Client: The target is a DUF7606 domain-containing protein from Gammaproteobacteria, possibly just one domain of it.

Target sequence: MDESTVVRKAVNYNCGHGQRLKVTYGFNKQGLPTYAQAYLSGKTRFMPINLYLSDMVGTTFGDDNNFSLHTAGITSKKYRADIQVQSPSSEIIYKSCSAR

Starting minibinder: QDKYLEGLTSRERIERLHARAELAELYGDKKVAIDIYREILEVIKNPDPDDPEEMRKEWEDLAEEVKEEIKKLQ

This is the structural model for those sequences.
């Protein structure tokens, strides 16, 4: 998965409650996402694409035991959809995030 | 673990899982695709008791397609 990444794209978000977040996405040669990376709860978190929880209309990075990021079906050409981030306990810690 | 399938009918679960399996195939991840196809077969084996009769034919056809996809990926 990580060896397939050929391009990285960063997005800055405005989220609910005045929060801001920067996310870096990896994409493979086909333009499909491979990971999301963000500074969350004091540490840079690497969230690989979760193919058990993603389809063409919804992309999930990470898993239930870690931070997870949820968004629409994104590609390297269209990757600025709204996002939501959950903690390892499934608490929504960033919500209503829109790309700046 | 799969909170996004909670509360869905068998039909809705199968549709969601099938879309996930197709995406896994697009990534070339045969293991994930096969795992998900096997989960679809498990849902088909345990249908909702209220499913209409004509739906069972649809599930039988899908199960055969899924088994073929698994064989191709192995």

Consultant: All the structures and binding outcomes we discuss are computed, not measured.

Client: The first round is L23->V, in the binder's first helix, where leucine rests against target S54, D55 and M56. Does it improve predicted binding?

Consultant: No, predicted binding declines sharply. Valine keeps D55 and M56 but loses S54. It probably reaches less of this loop, and its branching near the backbone suits a helix less well.

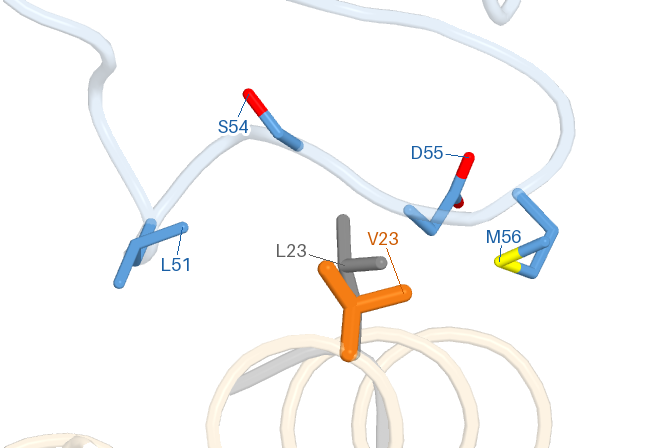
L23->V beside target L51, S54, D55 and M56, with the old side chain gray, the new one orange and target residues blue. Each close-up shows one of several predicted models, with close polar atoms joined by dashes; the discussion ignores those that don't recur across predictions.

Client: Binder L26 touches target L32, and its backbone hydrogen-bonds to Q30. Binder V32, in the second helix, meets target L51 and Y52. True or false: L26->F/V32->A boosts affinity.

Consultant: False; predicted affinity falls steeply, and no reliable binding arrangement emerges. Phenylalanine may crowd its site, or alanine may leave a gap. The starting design remains the parent sequence.

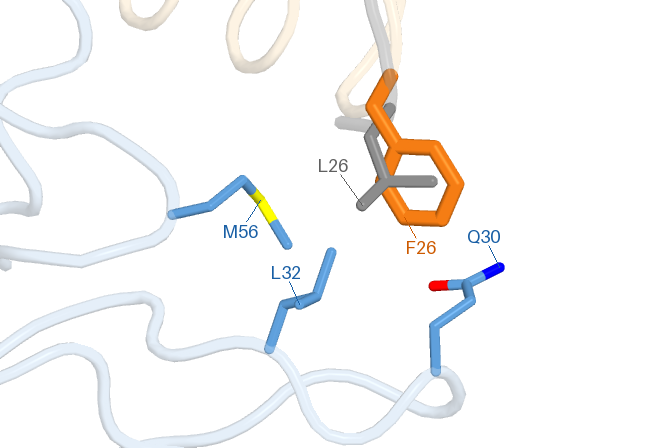
L26->F near target Q30, L32 and M56.

Client: Does V32->P alone, at that same contact with target L51 and Y52, improve binding, or is it a liability?

Consultant: It's a predicted liability. Proline still touches both residues, so the contacts don't explain the drop. Lacking a backbone NH, it may unsettle the helix.

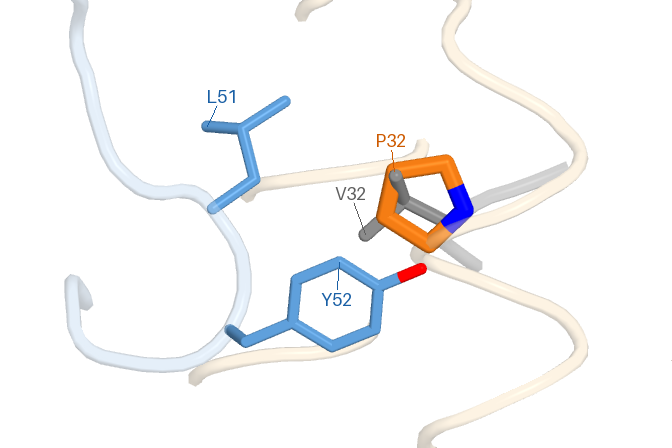
V32->P against target L51 and Y52.

Client: Binder Y4, in the opening loop, hydrogen-bonds to target H70, and binder A19 touches target D55. Binder Y27 lies against target L32, P33, I49 and L51 and hydrogen-bonds to the P33 backbone. Is my colleague right that Y4->R/A19->K/Y27->H binds more poorly than the parent sequence?

Consultant: Yes, it is predicted to bind far more poorly, with no dependable placement. A smaller, more polar histidine may suit that hydrophobic patch badly, but any of the three could be responsible.

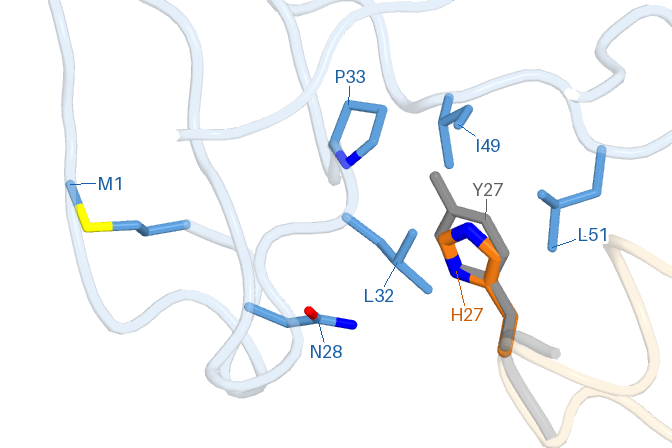
Y27->H among target M1, N28, L32, P33, I49 and L51.

Client: Binder D2 only grazes target L53, while binder D29, between the helices, touches target L51. Compared with the parent sequence, does D2->R/D29->W bind better?

Consultant: No, computed binding declines greatly, and the complex is too uncertain to interpret. Tryptophan could be too bulky for the turn, or losing two negative charges could matter.

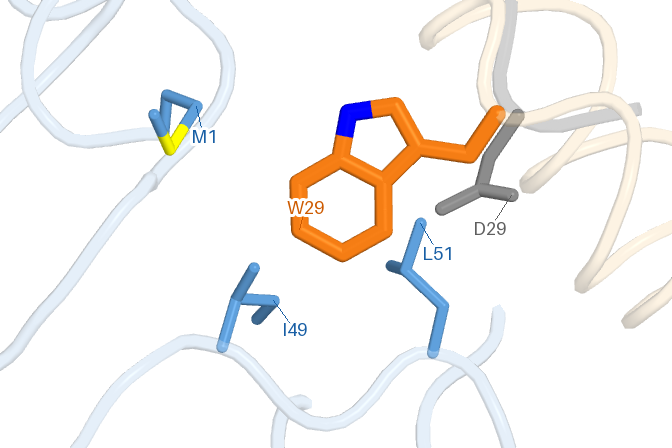
D29->W near target M1, I49 and L51.

Client: Binder Q1 brushes target D64, L26 meets target Q30 and L32, and Y27 covers the hydrophobic patch. True or false: Q1->M/L26->R/Y27->F raises affinity.

Consultant: False; modelled affinity goes down. M1 finds no lasting contact, R26 keeps target L32 but loses the Q30 bond, and F27 keeps the patch but has no hydroxyl to bond with P33. Binder D2 and L23 gain contacts with target L53 and L51, respectively. The lost hydrogen bonds may outweigh these, though no substitution is isolated.

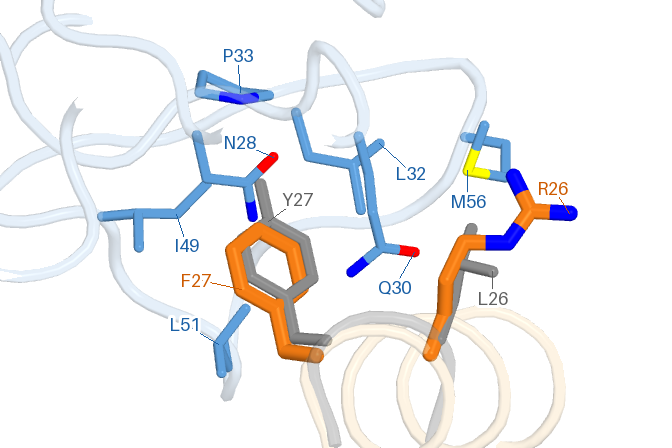
Y27->F/L26->R near target N28, Q30, L32, P33, I49, L51 and M56.

Client: Binder I36, in the second helix, leans on target Y52. Is I36->L a help or a liability?

Consultant: It improves predicted binding, and this variant becomes the parent sequence. Leucine touches the same Y52, so no new partner explains the gain. It may fit the ring better, and it generally favors helices more than isoleucine does.

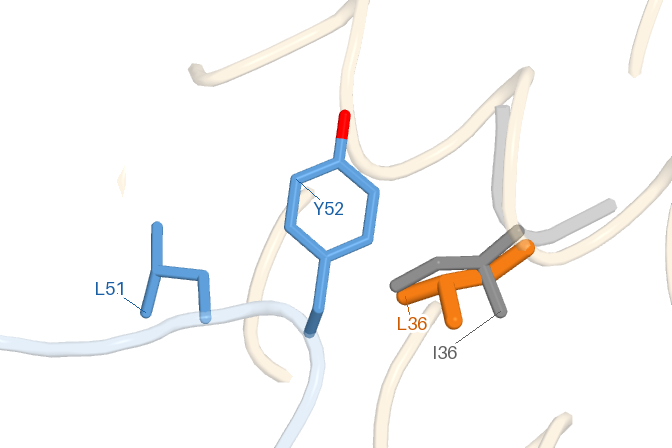
I36->L beside target L51 and Y52.

Client: Binder R20, in the first helix, hydrogen-bonds to the target Y52 backbone and lies along L53. L26 meets target Q30 and L32, and Y27 meets L32, P33, I49 and L51. My colleague expects R20->Q/L26->D/Y27->F to bind more poorly. Is that so?

Consultant: Yes, the prediction is much poorer and gives no trustworthy complex. Glutamine may not reach the backbone, aspartate puts charge beside a target leucine, and phenylalanine lacks the hydroxyl. Their effects can't be separated.

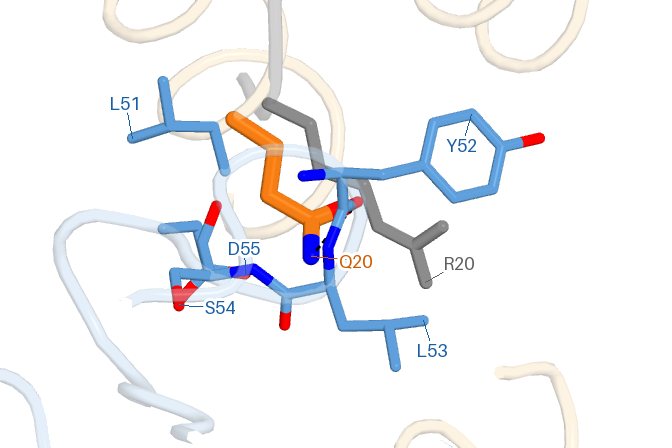
R20->Q near target L51, Y52, L53, S54 and D55.

Client: Binder Q1 and E39, the latter in the second helix, have no stable target contacts. Y27 touches target L32, I49 and L51 and bonds to P33. Does Q1->S/Y27->M/E39->R improve on the parent sequence?

Consultant: Yes, predicted binding improves, and all three carry forward. S1 stays unengaged, M27 keeps only target L32 and I49, and R39 reaches target Y52. Binder L23 and A24 now touch target L51, while L23 loses M56. Arginine lying against an aromatic ring could help, but the credit can't be assigned.

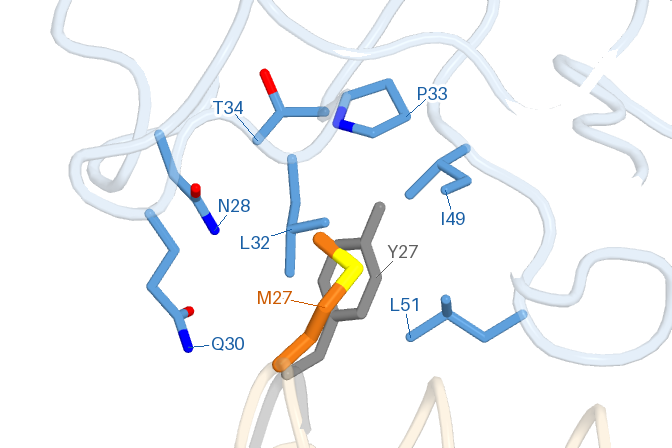
Y27->M among target N28, Q30, L32, P33, T34, I49 and L51.

Client: Binder L23 now sits against target L51, S54 and D55. True or false: L23->S boosts affinity.

Consultant: False; expected affinity drops heavily, with no convincing bound position. As with valine, a smaller side chain probably covers too little of the loop, and serine also gives up hydrophobic surface.

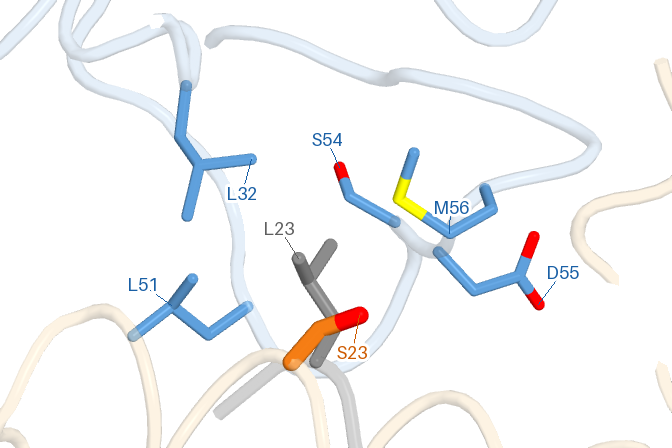
L23->S near target L32, L51, S54, D55 and M56.

Client: Next door, binder A24 touches target L51. Does A24->I improve binding, or is it a liability?

Consultant: It's a severe predicted liability, and the binder's placement becomes uncertain. The helix probably passes so close to L51 that a larger, branched side chain has no room.

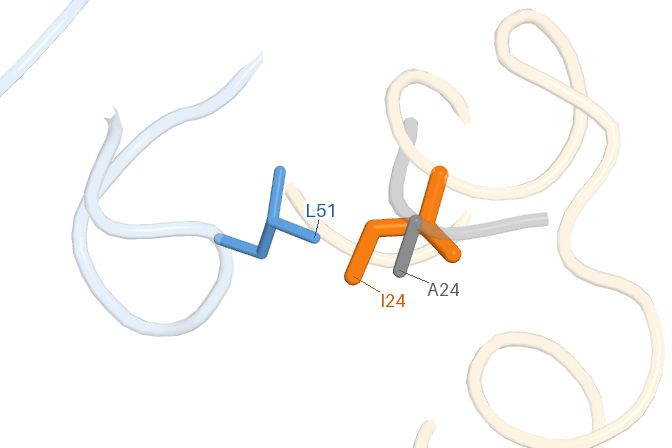
A24->I facing target L51.

Client: Binder R20 holds the target Y52 backbone and touches L53, while M27 meets target L32 and I49. Is my colleague right to think R20->K/M27->K binds more poorly?

Consultant: Yes, far more poorly in the prediction, which settles on no credible arrangement. Lysine keeps the charge at position 20 but lacks arginine's hydrogen-bonding geometry, and at 27 it brings charge to a hydrophobic patch. Either could do the damage.

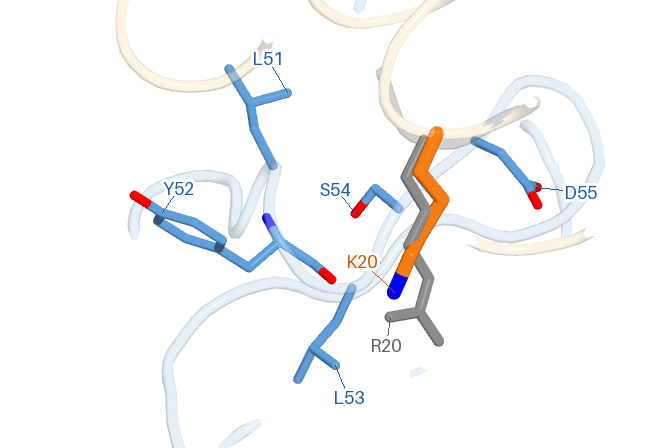
R20->K near target L51, Y52, L53, S54 and D55, with the variant laid onto the earlier design's pose.

Client: Does M27->Y alone, replacing the methionine against target L32 and I49, bind better than the parent sequence?

Consultant: No, predicted binding is on a par, so M27 stays. Tyrosine adds target P33 and L51 and the P33 backbone bond, but binder L23 and A24 lose L51, so the changes may cancel. This also suggests that the earlier triple's gain owed more to S1 or R39 than to methionine.

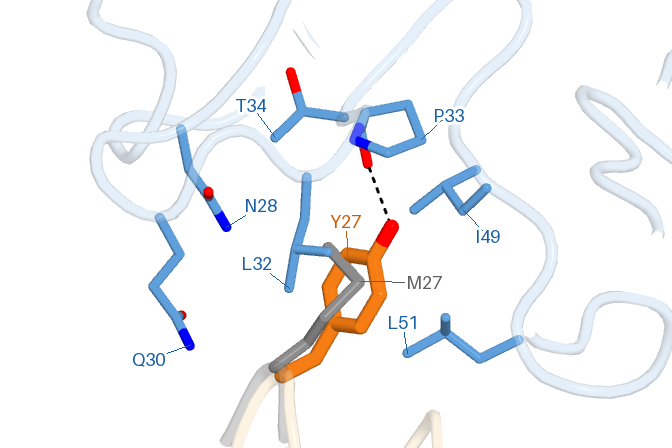
M27->Y among target N28, Q30, L32, P33, T34, I49 and L51.

Client: Binder A19 touches target D55. Binder D35 and R39 both lie against target Y52, and D35 hydrogen-bonds to it. True or false: A19->H/D35->R/R39->P increases affinity.

Consultant: False; computed affinity goes far down, leaving no reliable picture of the contacts. Proline may break the second helix, arginine cannot accept a hydrogen bond as aspartate does, and histidine may crowd D55. None is singled out.

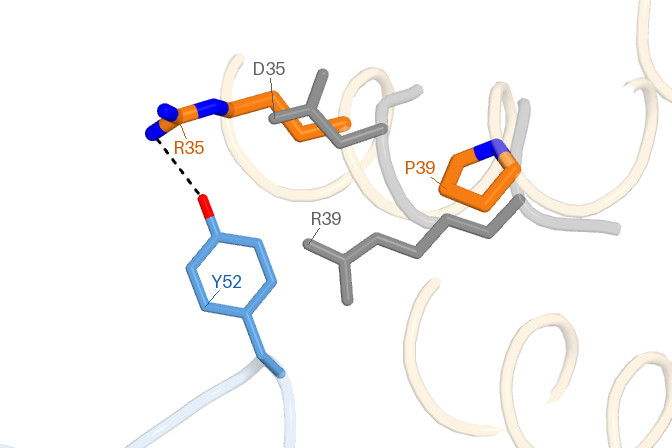
D35->R/R39->P beside target Y52.

Client: Binder R20 engages target Y52 and L53, D29 touches L51, and V32 touches L51 and Y52. Is R20->Y/D29->V/V32->M an improvement or a liability?

Consultant: A large predicted liability, with no well-defined complex. Every variant replacing R20 fares badly, which hints that its backbone bond matters, but each carries other substitutions too.

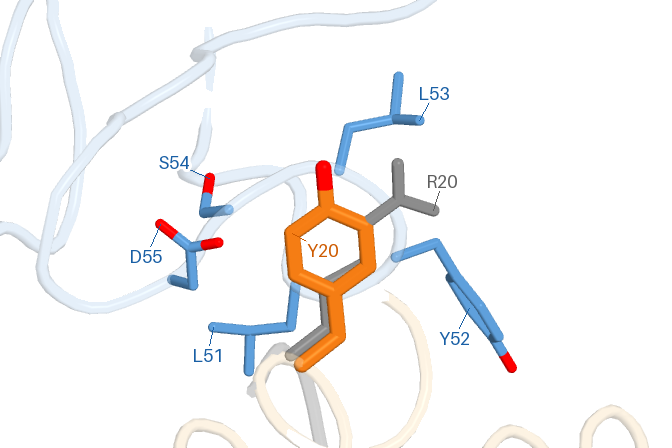
R20->Y near target L51, Y52, L53, S54 and D55, with the variant laid onto the earlier design's pose.

Client: Binder L23 meets target L51, S54 and D55, and M27 meets target L32 and I49. My colleague thinks L23->Y/M27->Y binds more poorly than the parent sequence. Is that true?

Consultant: No, it is predicted to bind more strongly, and both carry forward. Y23 keeps leucine's three contacts and adds target M56. Y27 touches target L32, I49 and L51 and bonds to the P33 backbone. Since M27->Y alone is neutral, the gain probably comes from Y23, perhaps helped by Y27. Its broad ring spans more of the loop, consistent with the losses for valine and serine.

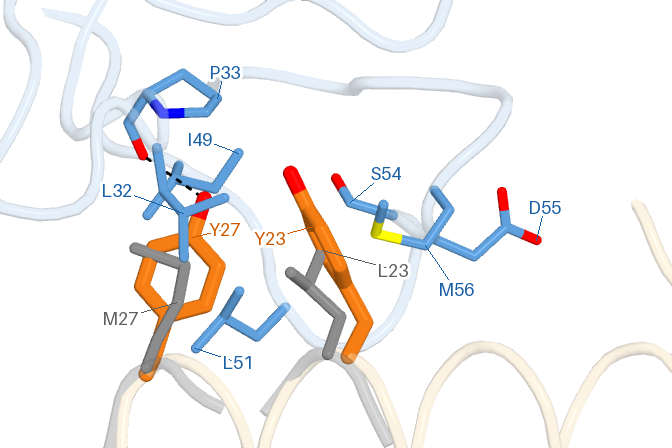
L23->Y/M27->Y against target L32, P33, I49, L51, S54, D55 and M56.

Client: Which design is best overall?

Consultant: This last one, which is predicted to bind far better than the start. Its net changes are Q1->S/L23->Y/I36->L/E39->R.

Final sequence: SDKYLEGLTSRERIERLHARAEYAELYGDKKVAIDLYRRILEVIKNPDPDDPEEMRKEWEDLAEEVKEEIKKLQ

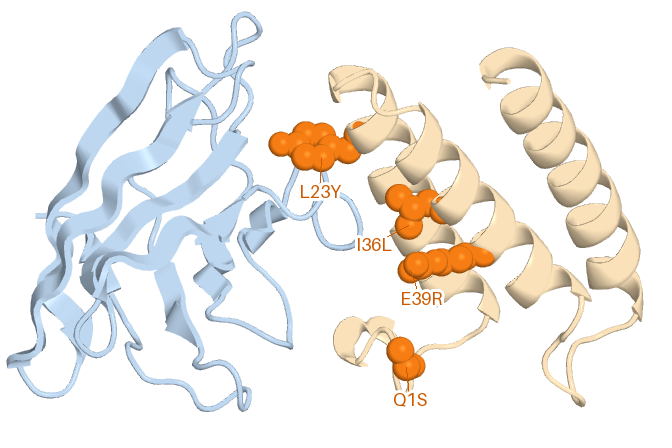
The whole final complex, with the target pale blue, the binder pale orange and side chains that differ from the start as orange spheres.

Client: What does this target want from a binder?

Consultant: The predictions favor broad coverage of the target loop from I49 to M56, plus the neighboring L32 and P33. On the binder's first helix, that means a large side chain at 23, with tyrosine best of those tried, and a small alanine at 24 against target L51. Position 27 takes tyrosine or methionine for the hydrophobic patch, so its hydrogen bond appears optional. R20 and L26 seem worth keeping, though neither is changed alone.

On the second helix, the predictions favor surrounding target Y52 with V32, a hydrogen-bonding D35, leucine at 36 and, less certainly, arginine at 39. Binder A19 and D29 touch target D55 and L51, while in the opening loop K3 bonds to target Q86 and S90 and Y4 meets L53.

They argue against shrinking 23, enlarging 24 and putting proline in the second helix. Charged residues at 26 or 27 also look unfavorable, although that evidence comes only from combined substitutions.